Interviewer: What surface does the binder cover on this target, a serine protease from Actinomadura?

Designer: A largely nonpolar patch formed by loops, a strand and a short stretch of helix, with acidic residues around its rim. The structures and all effects on binding come from computation, not experiment.

Interviewer: The target sequence, possibly a single domain of the protein, is MRISRARARLFAGLMGMAAVACALPAHAEAQEKPVGVYLLTVTPDHGFAVTKRLRCRPDGGTHHAASRACDQLEAADGEIGRIPEQTGMCTLEMAPVRISAEGTWRGRPRHFARDYPNRCLAVRDTGGILFR

The starting design, an 81-residue minibinder, is MSKEDREALEKFKAKNTKAINMSFFKYYKKYKSKISESIKDVFKEFMEALTEFFLKNKGKEITDKDIDKLAEDFHFEKYGQ

Backbone model:
Amino acid sequence: MRISRARARLFAGLMGMAAVACALPAHAEAQEKPVGVYLLTVTPDHGFAVTKRLRCRPDGGTHHAASRACDQLEAADGEIGRIPEQTGMCTLEMAPVRISAEGTWRGRPRHFARDYPNRCLAVRDTGGILFR
Amino acid sequence: MSKEDREALEKFKAKNTKAINMSFFKYYKKYKSKISESIKDVFKEFMEALTEFFLKNKGKEITDKDIDKLAEDFHFEKYGQ
Repeated sequence: MRISRARARLFAGLMGMAAVACALPAHAEAQEKPVGVYLLTVTPDHGFAVTKRLRCRPDGGTHHAASRACDQLEAADGEIGRIPEQTGMCTLEMAPVRISAEGTWRGRPRHFARDYPNRCLAVRDTGGILFR
Repeated sequence: MSKEDREALEKFKAKNTKAINMSFFKYYKKYKSKISESIKDVFKEFMEALTEFFLKNKGKEITDKDIDKLAEDFHFEKYGQ
């Protein structure tokens, strides 16, 4: 008769230990929800379009200079058209490109698209980083 | 043209690359439906017109507005109706 009650307590203890393991999945979210997310595309008139992903805060994606790009966007409230131009010289090459962006900044949609006579001008007019 | 003129022209083009390219491209796009040549061929002809304009105006400041008007007039003369 004493053995039946002791076995019941042991089974309850083992089930309680299994429930503790379920608390760990909350740490699996290593990435914070980003402030900004952009798809940045360079489309030459003659050639293939290239798209890069940019995430801001935390900074990342496939963009080679994500932290500097995100700094520029933050200063501009995510509006690419508000980023000051980068000074400097470009070539006279006539090789038209379209640059474009689709994304969100602080939950608001962001859209940008402009045509340029060459990539150098497209890059510098948008602050020298985003479309490099 | 002289060596001095060629060097001055290259300096002018380097300093005004943005104005030259952006003004040309703006009016090229405006008339594109009437243009059968490649953009590079049209730009080559425009650069010849720009060179002539530069040489006729040596010693004068050539502004962004002057370059824009030259680009407008160039396209209108060739493709305007």

How do they meet?

Designer: The binder's first helix lays Lys13, Thr17, Ile20, Asn21 and Phe24 along the target loop from Cys90 to Met94. Its Met22 and Phe25 reach the target's Tyr116 and Pro117, while Lys18 and Lys29 pair with acidic residues. The second helix adds Ile39 and Phe43. Each round tests a substitution in the best design so far, the reference.

Interviewer: What does F43W do?

Designer: It is predicted to be tolerated, with about the same rank, so the reference stays. Tryptophan rests against the target's Leu92 and Met94, as phenylalanine does. Elsewhere, binder Asn21 loses touch with Met94 and binder Ile39 with Pro96. The larger ring brings no net gain.

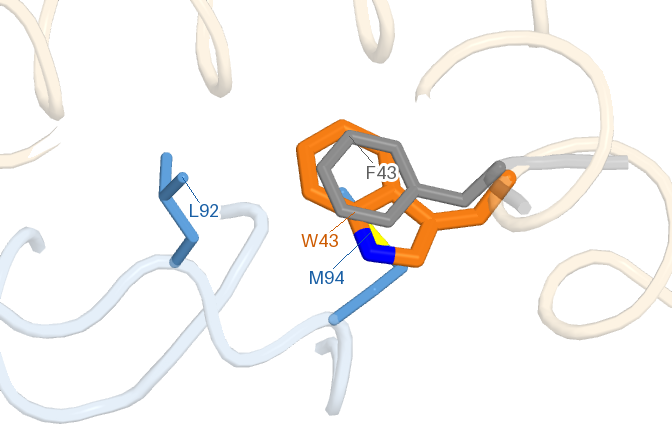
F43W beside target Leu92 and Met94, with the old side chain gray, the new one orange and target residues blue. In every panel, a dashed line is a polar contact in that particular model; some don't hold up in repeat predictions, and the text doesn't count them.

Interviewer: And F24L, on the first helix?

Designer: The predicted effect is strongly negative. Phe24 lies against the target's Met94, but with leucine the binder cannot be placed with confidence, so its contacts cannot be read. Aromatic rings pair well with methionine's sulfur, and a smaller, branched side chain may be a poor replacement.

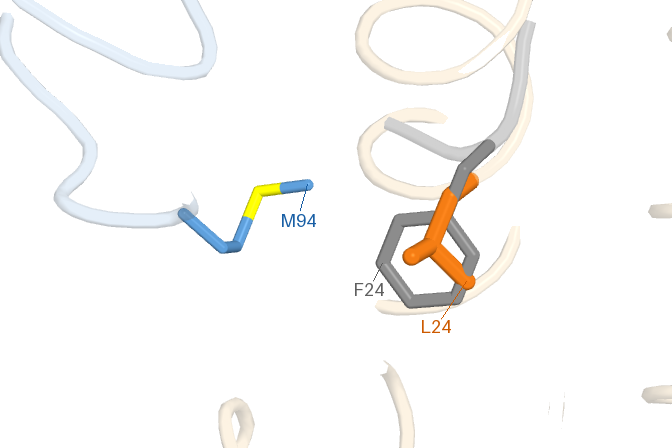
F24L shown with target Met94.

Interviewer: What about a polar residue there, F24Q?

Designer: That design ranks far lower too. Glutamine keeps no consistent contact with the target. Its flexible chain and polar amide probably cannot cover Met94 as the flat ring does, so Phe24 stays.

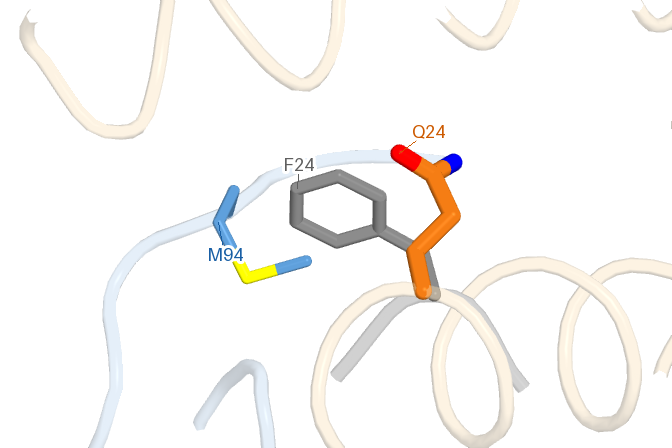
F24Q shown with target Met94.

Interviewer: How does F43L fare?

Designer: It is predicted to be highly damaging. Phe43 spans the target's Leu92 and Met94, whereas the leucine variant yields no reliable binding arrangement. Nonpolar character alone seems insufficient here, and the substitution is dropped.

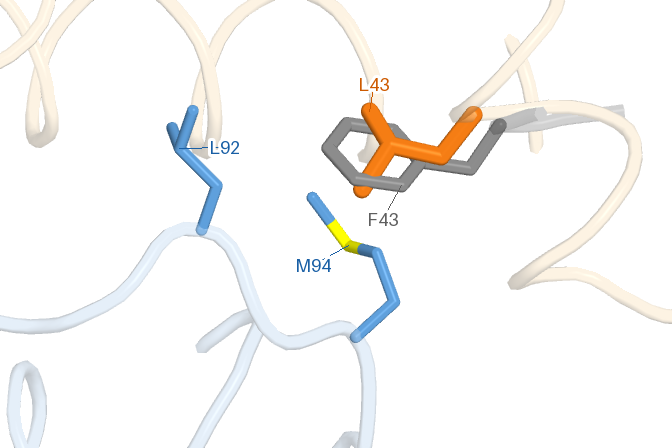
F43L next to target Leu92 and Met94.

Interviewer: What happens with A14V?

Designer: The predicted effect is neutral, and the reference is unchanged. Alanine only grazes the target's Met89, and valine does no more. Binder Thr17 loses its packing and hydrogen bond with Cys90 at no evident net cost. Position 14 appears too peripheral for a little extra bulk to matter.

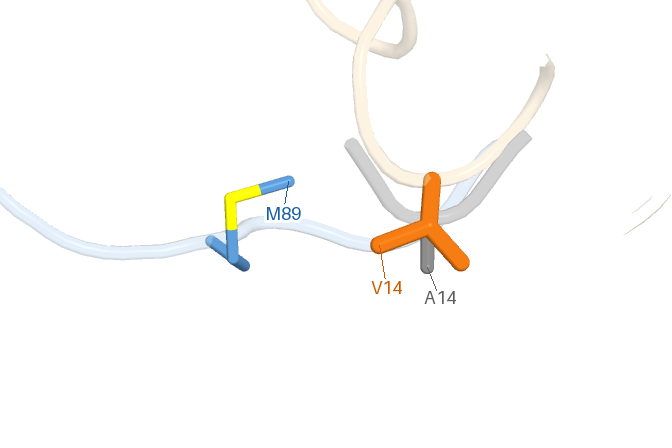
A14V near target Met89.

Interviewer: And N21S, in the middle of the first helix?

Designer: It is predicted to bind better and becomes the reference. Asn21 hydrogen-bonds to the backbone of the target's Thr91 and touches Leu92, Met94, Pro117 and Leu121. Serine keeps only the Pro117 contact, so the contacts do not explain the gain. Perhaps burying a polar amide among those nonpolar side chains costs more than its hydrogen bond repays.

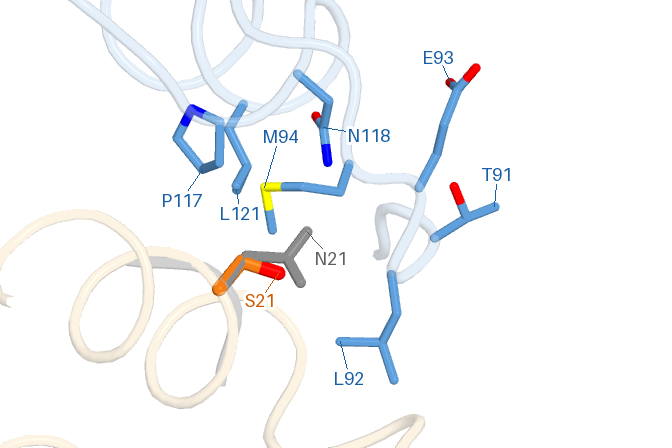
N21S among target Thr91, Leu92, Met94, Pro117 and Leu121.

Interviewer: With Ser21 in place, what does T17W do?

Designer: It ranks lower and is not kept. Thr17 fits against the target's Cys90, Thr91 and Leu92 and hydrogen-bonds to the Cys90 backbone. Tryptophan touches Met89, Cys90 and Leu121, giving up that bond along with Thr91 and Leu92. Binder Lys40 gains a contact with Met94, while Ser21 leaves Pro117. The bulky ring may change how the helix sits on the loop.

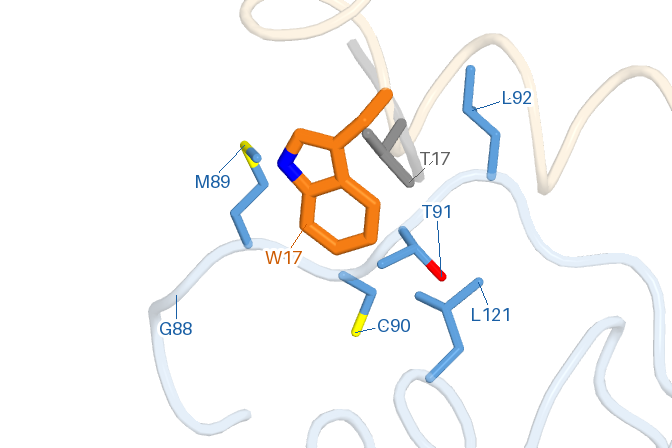
T17W with target Met89, Cys90, Thr91, Leu92 and Leu121.

Interviewer: What does F43L do in this Ser21 background?

Designer: It is predicted to bind worse than the reference. Leucine keeps the target's Met94 but misses Leu92. Binder Lys13 also loses Leu92, and Thr17 loses its packing and hydrogen bond with Cys90. Binder Lys29 gains a salt bridge to Asp115, one this reference lacks, but that does not compensate. The ring at 43 probably helps seat the whole loop.

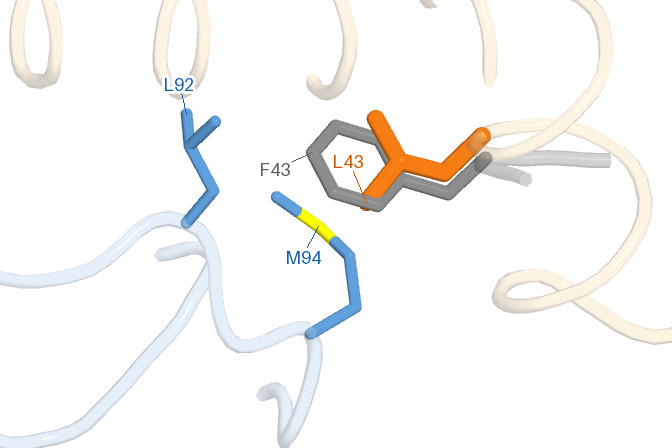
F43L in the Ser21 design, with target Leu92 and Met94.

Interviewer: Back at position 24, how about F24V?

Designer: The predicted effect is sharply negative. Where phenylalanine meets the target's Met94, valine makes no lasting contact. Leucine, glutamine and valine differ in size and polarity, yet all fare badly, which suggests that the ring itself is what matters.

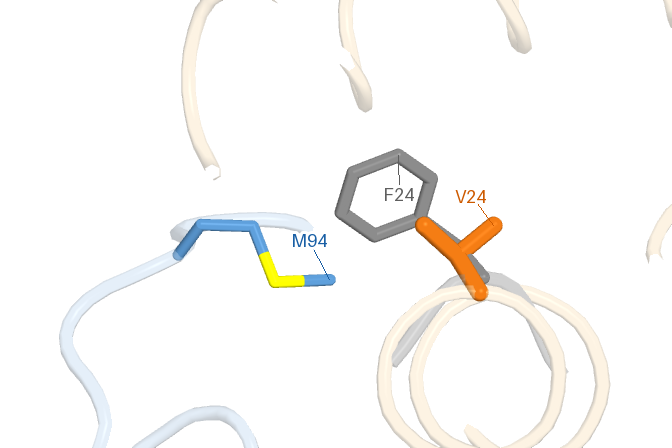
F24V shown with target Met94.

Interviewer: And valine on the second helix, F43V?

Designer: That ranks much lower, so the reference stands. Valine retains the target's Met94 and loses Leu92, and binder Thr17 loses its hydrogen bond to Cys90. The salt bridge from binder Lys29 to Asp115 appears again without rescuing the design. Valine is short and a poor helix former, and either could contribute.

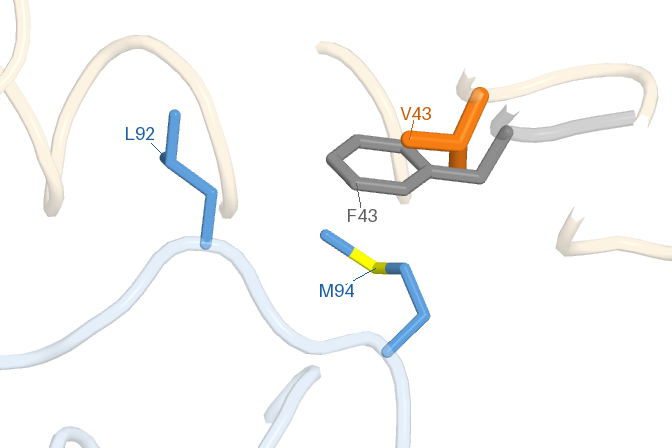
F43V next to target Leu92 and Met94.

Interviewer: What comes of F43Y?

Designer: It is predicted to be advantageous and is carried forward alongside Ser21. Tyrosine keeps the packing against the target's Met94 and replaces phenylalanine's nonpolar contact with Leu92 by a hydrogen bond to that residue's backbone. Loops often leave backbone groups free to pair, and the likely benefit is a hydroxyl that reaches one while the ring keeps much the same shape.

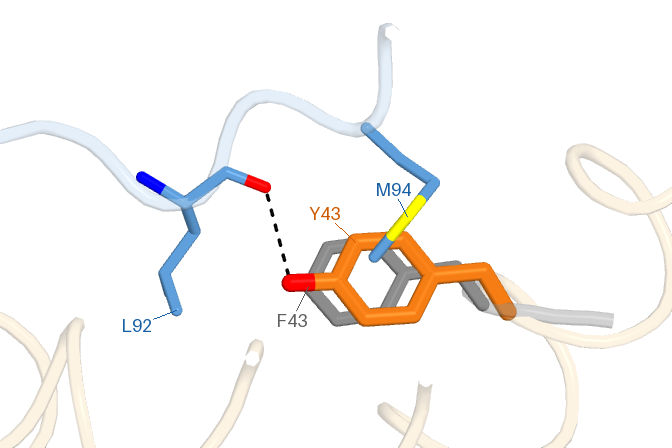
F43Y next to target Leu92 and Met94.

Interviewer: From that reference, what about Y43W?

Designer: It is predicted to bind far worse. Tryptophan also hydrogen-bonds to the backbone of the target's Leu92, and it packs against both Leu92 and Met94, so the contacts give no clear cause. Its earlier tie was against phenylalanine, with Asn21 present, which is a different comparison. Tyrosine may simply fit better, and it stays.

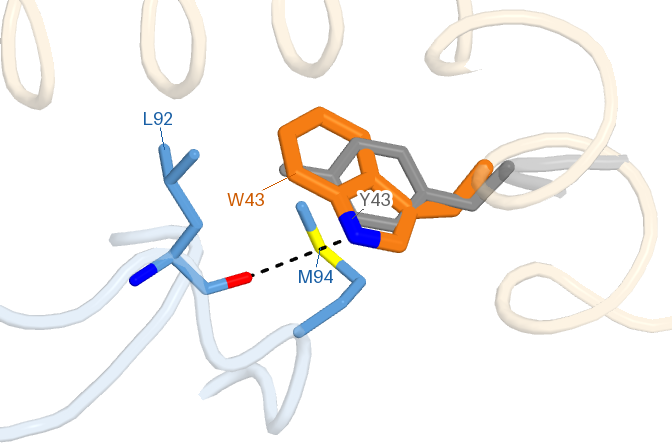
Y43W next to target Leu92 and Met94.

Interviewer: What does S21L do?

Designer: The predicted effect is positive, and the reference now carries Leu21 and Tyr43. Serine touches only the target's Pro117, while leucine reaches Leu92 and Leu121 as well. The gain comes even though binder Thr17 loses its hydrogen bond to Cys90 and binder Met22 loses contact with Tyr116. A nonpolar hollow would account for both results at 21: serine removes an ill-suited amide, and leucine fills the space with matching chemistry. Leucine also favors a helix.

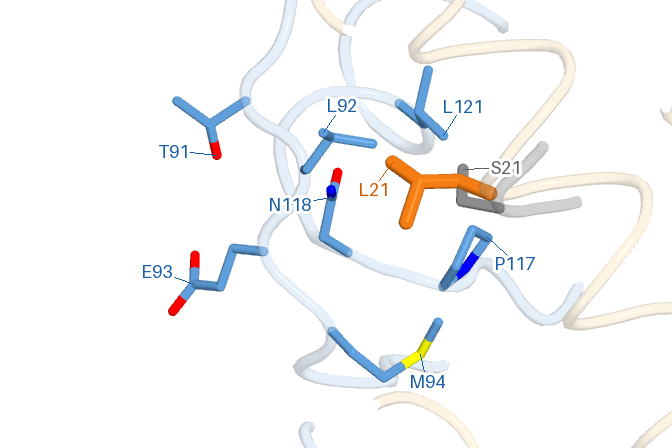
S21L among target Thr91, Leu92, Met94, Pro117 and Leu121.

Interviewer: How does K18F turn out?

Designer: It is predicted to be severely damaging and is discarded. In this reference, Lys18 lies against the target's Leu121 and forms a salt bridge with Glu85. Phenylalanine preserves the packing but cannot supply the charge. Lysine probably suits this rim because its carbon chain covers the leucine while its tip meets the acid.

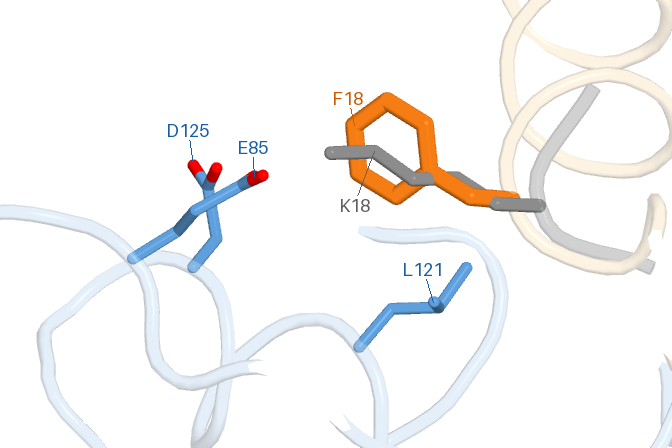
K18F with target Glu85, Leu121 and Asp125.

Interviewer: And F25Y?

Designer: It is predicted to be tolerated but ranks no higher, so Phe25 remains. Either ring sits against the target's Pro96, Asp115, Tyr116 and Pro117. Unlike the hydroxyl at 43, this one makes no new hydrogen bond to the target, which may be why it adds nothing.

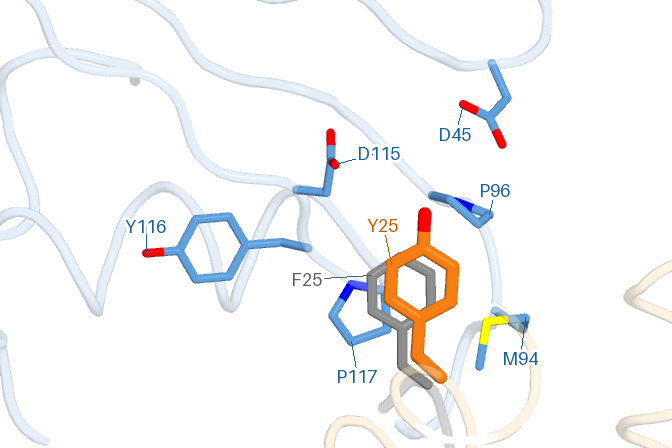
F25Y with target Pro96, Asp115, Tyr116 and Pro117.

Interviewer: What is the effect of I20Y?

Designer: The design ranks far lower. Tyrosine touches the target's Leu92 just as isoleucine does, and binder Met22 even regains Tyr116. Those contacts leave the drop unexplained, though a long, rigid ring may fit poorly where a compact branched side chain sits.

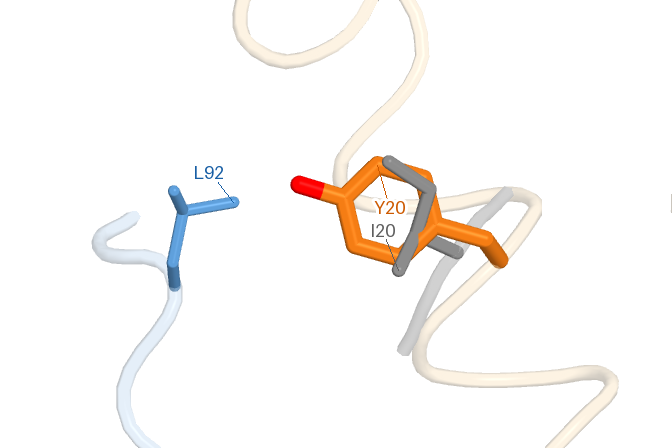
I20Y beside target Leu92.

Interviewer: And I20F?

Designer: It is predicted to bind worse, though by less than the tyrosine variant, and Ile20 is kept. Again the contact with the target's Leu92 persists and binder Met22 picks up Tyr116. Taken together, the results suggest that aromatic bulk is unwelcome here and that the hydroxyl adds a further penalty.

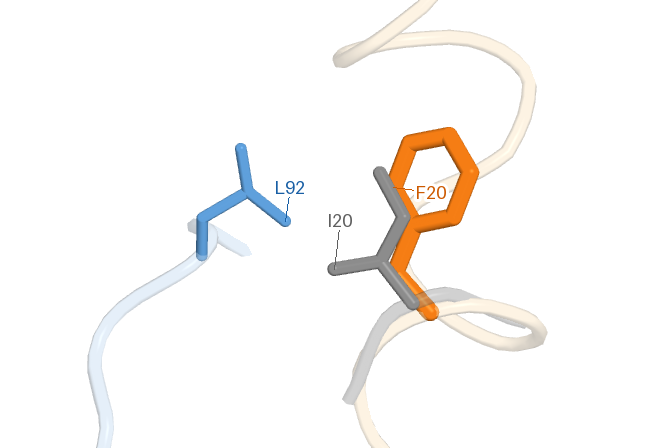
I20F beside target Leu92.

Interviewer: Which design comes out best overall?

Designer: The one carrying N21L+F43Y, with position 21 reached by way of serine. It is predicted to bind far better than the starting design, and its interface is modelled with confidence. Its sequence is MSKEDREALEKFKAKNTKAILMSFFKYYKKYKSKISESIKDVYKEFMEALTEFFLKNKGKEITDKDIDKLAEDFHFEKYGQ

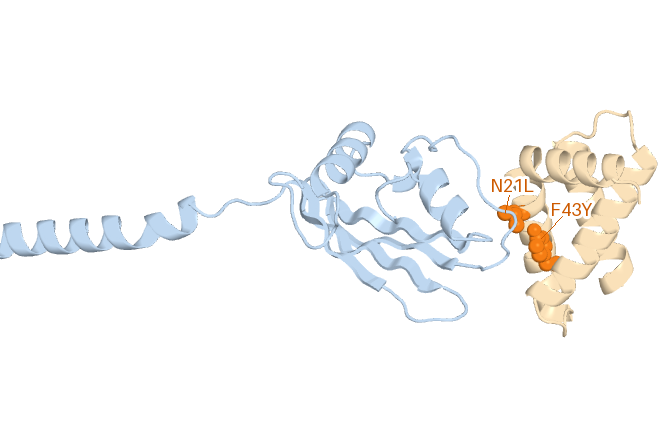
The whole final complex, with the target pale blue, the binder pale orange and the side chains that differ from the start as orange spheres.

Interviewer: So what does this target want from a binder?

Designer: The predictions favor close coverage of the target's Leu92 and Met94. Around Met94 they favor aromatic rings: phenylalanine at binder position 24, and tyrosine at 43, where it can also hydrogen-bond to the Leu92 backbone. Around Leu92 they favor aliphatic side chains: isoleucine at 20, and leucine at 21, which extends to Pro117 and Leu121. At the edges, they favor the small threonine at 17 and a lysine at 18 that pairs with Glu85. Phenylalanine and tyrosine serve about equally at 25, over Pro96 and Pro117, and position 14 accepts alanine or valine.

They weigh against smaller, nonaromatic residues at 24 or 43, tryptophan in place of Tyr43, bulky rings at 17 or 20, and trading the charge at 18 for a ring. On this surface, predicted binding seems to depend more on matching shape and chemistry at each position than on adding contacts.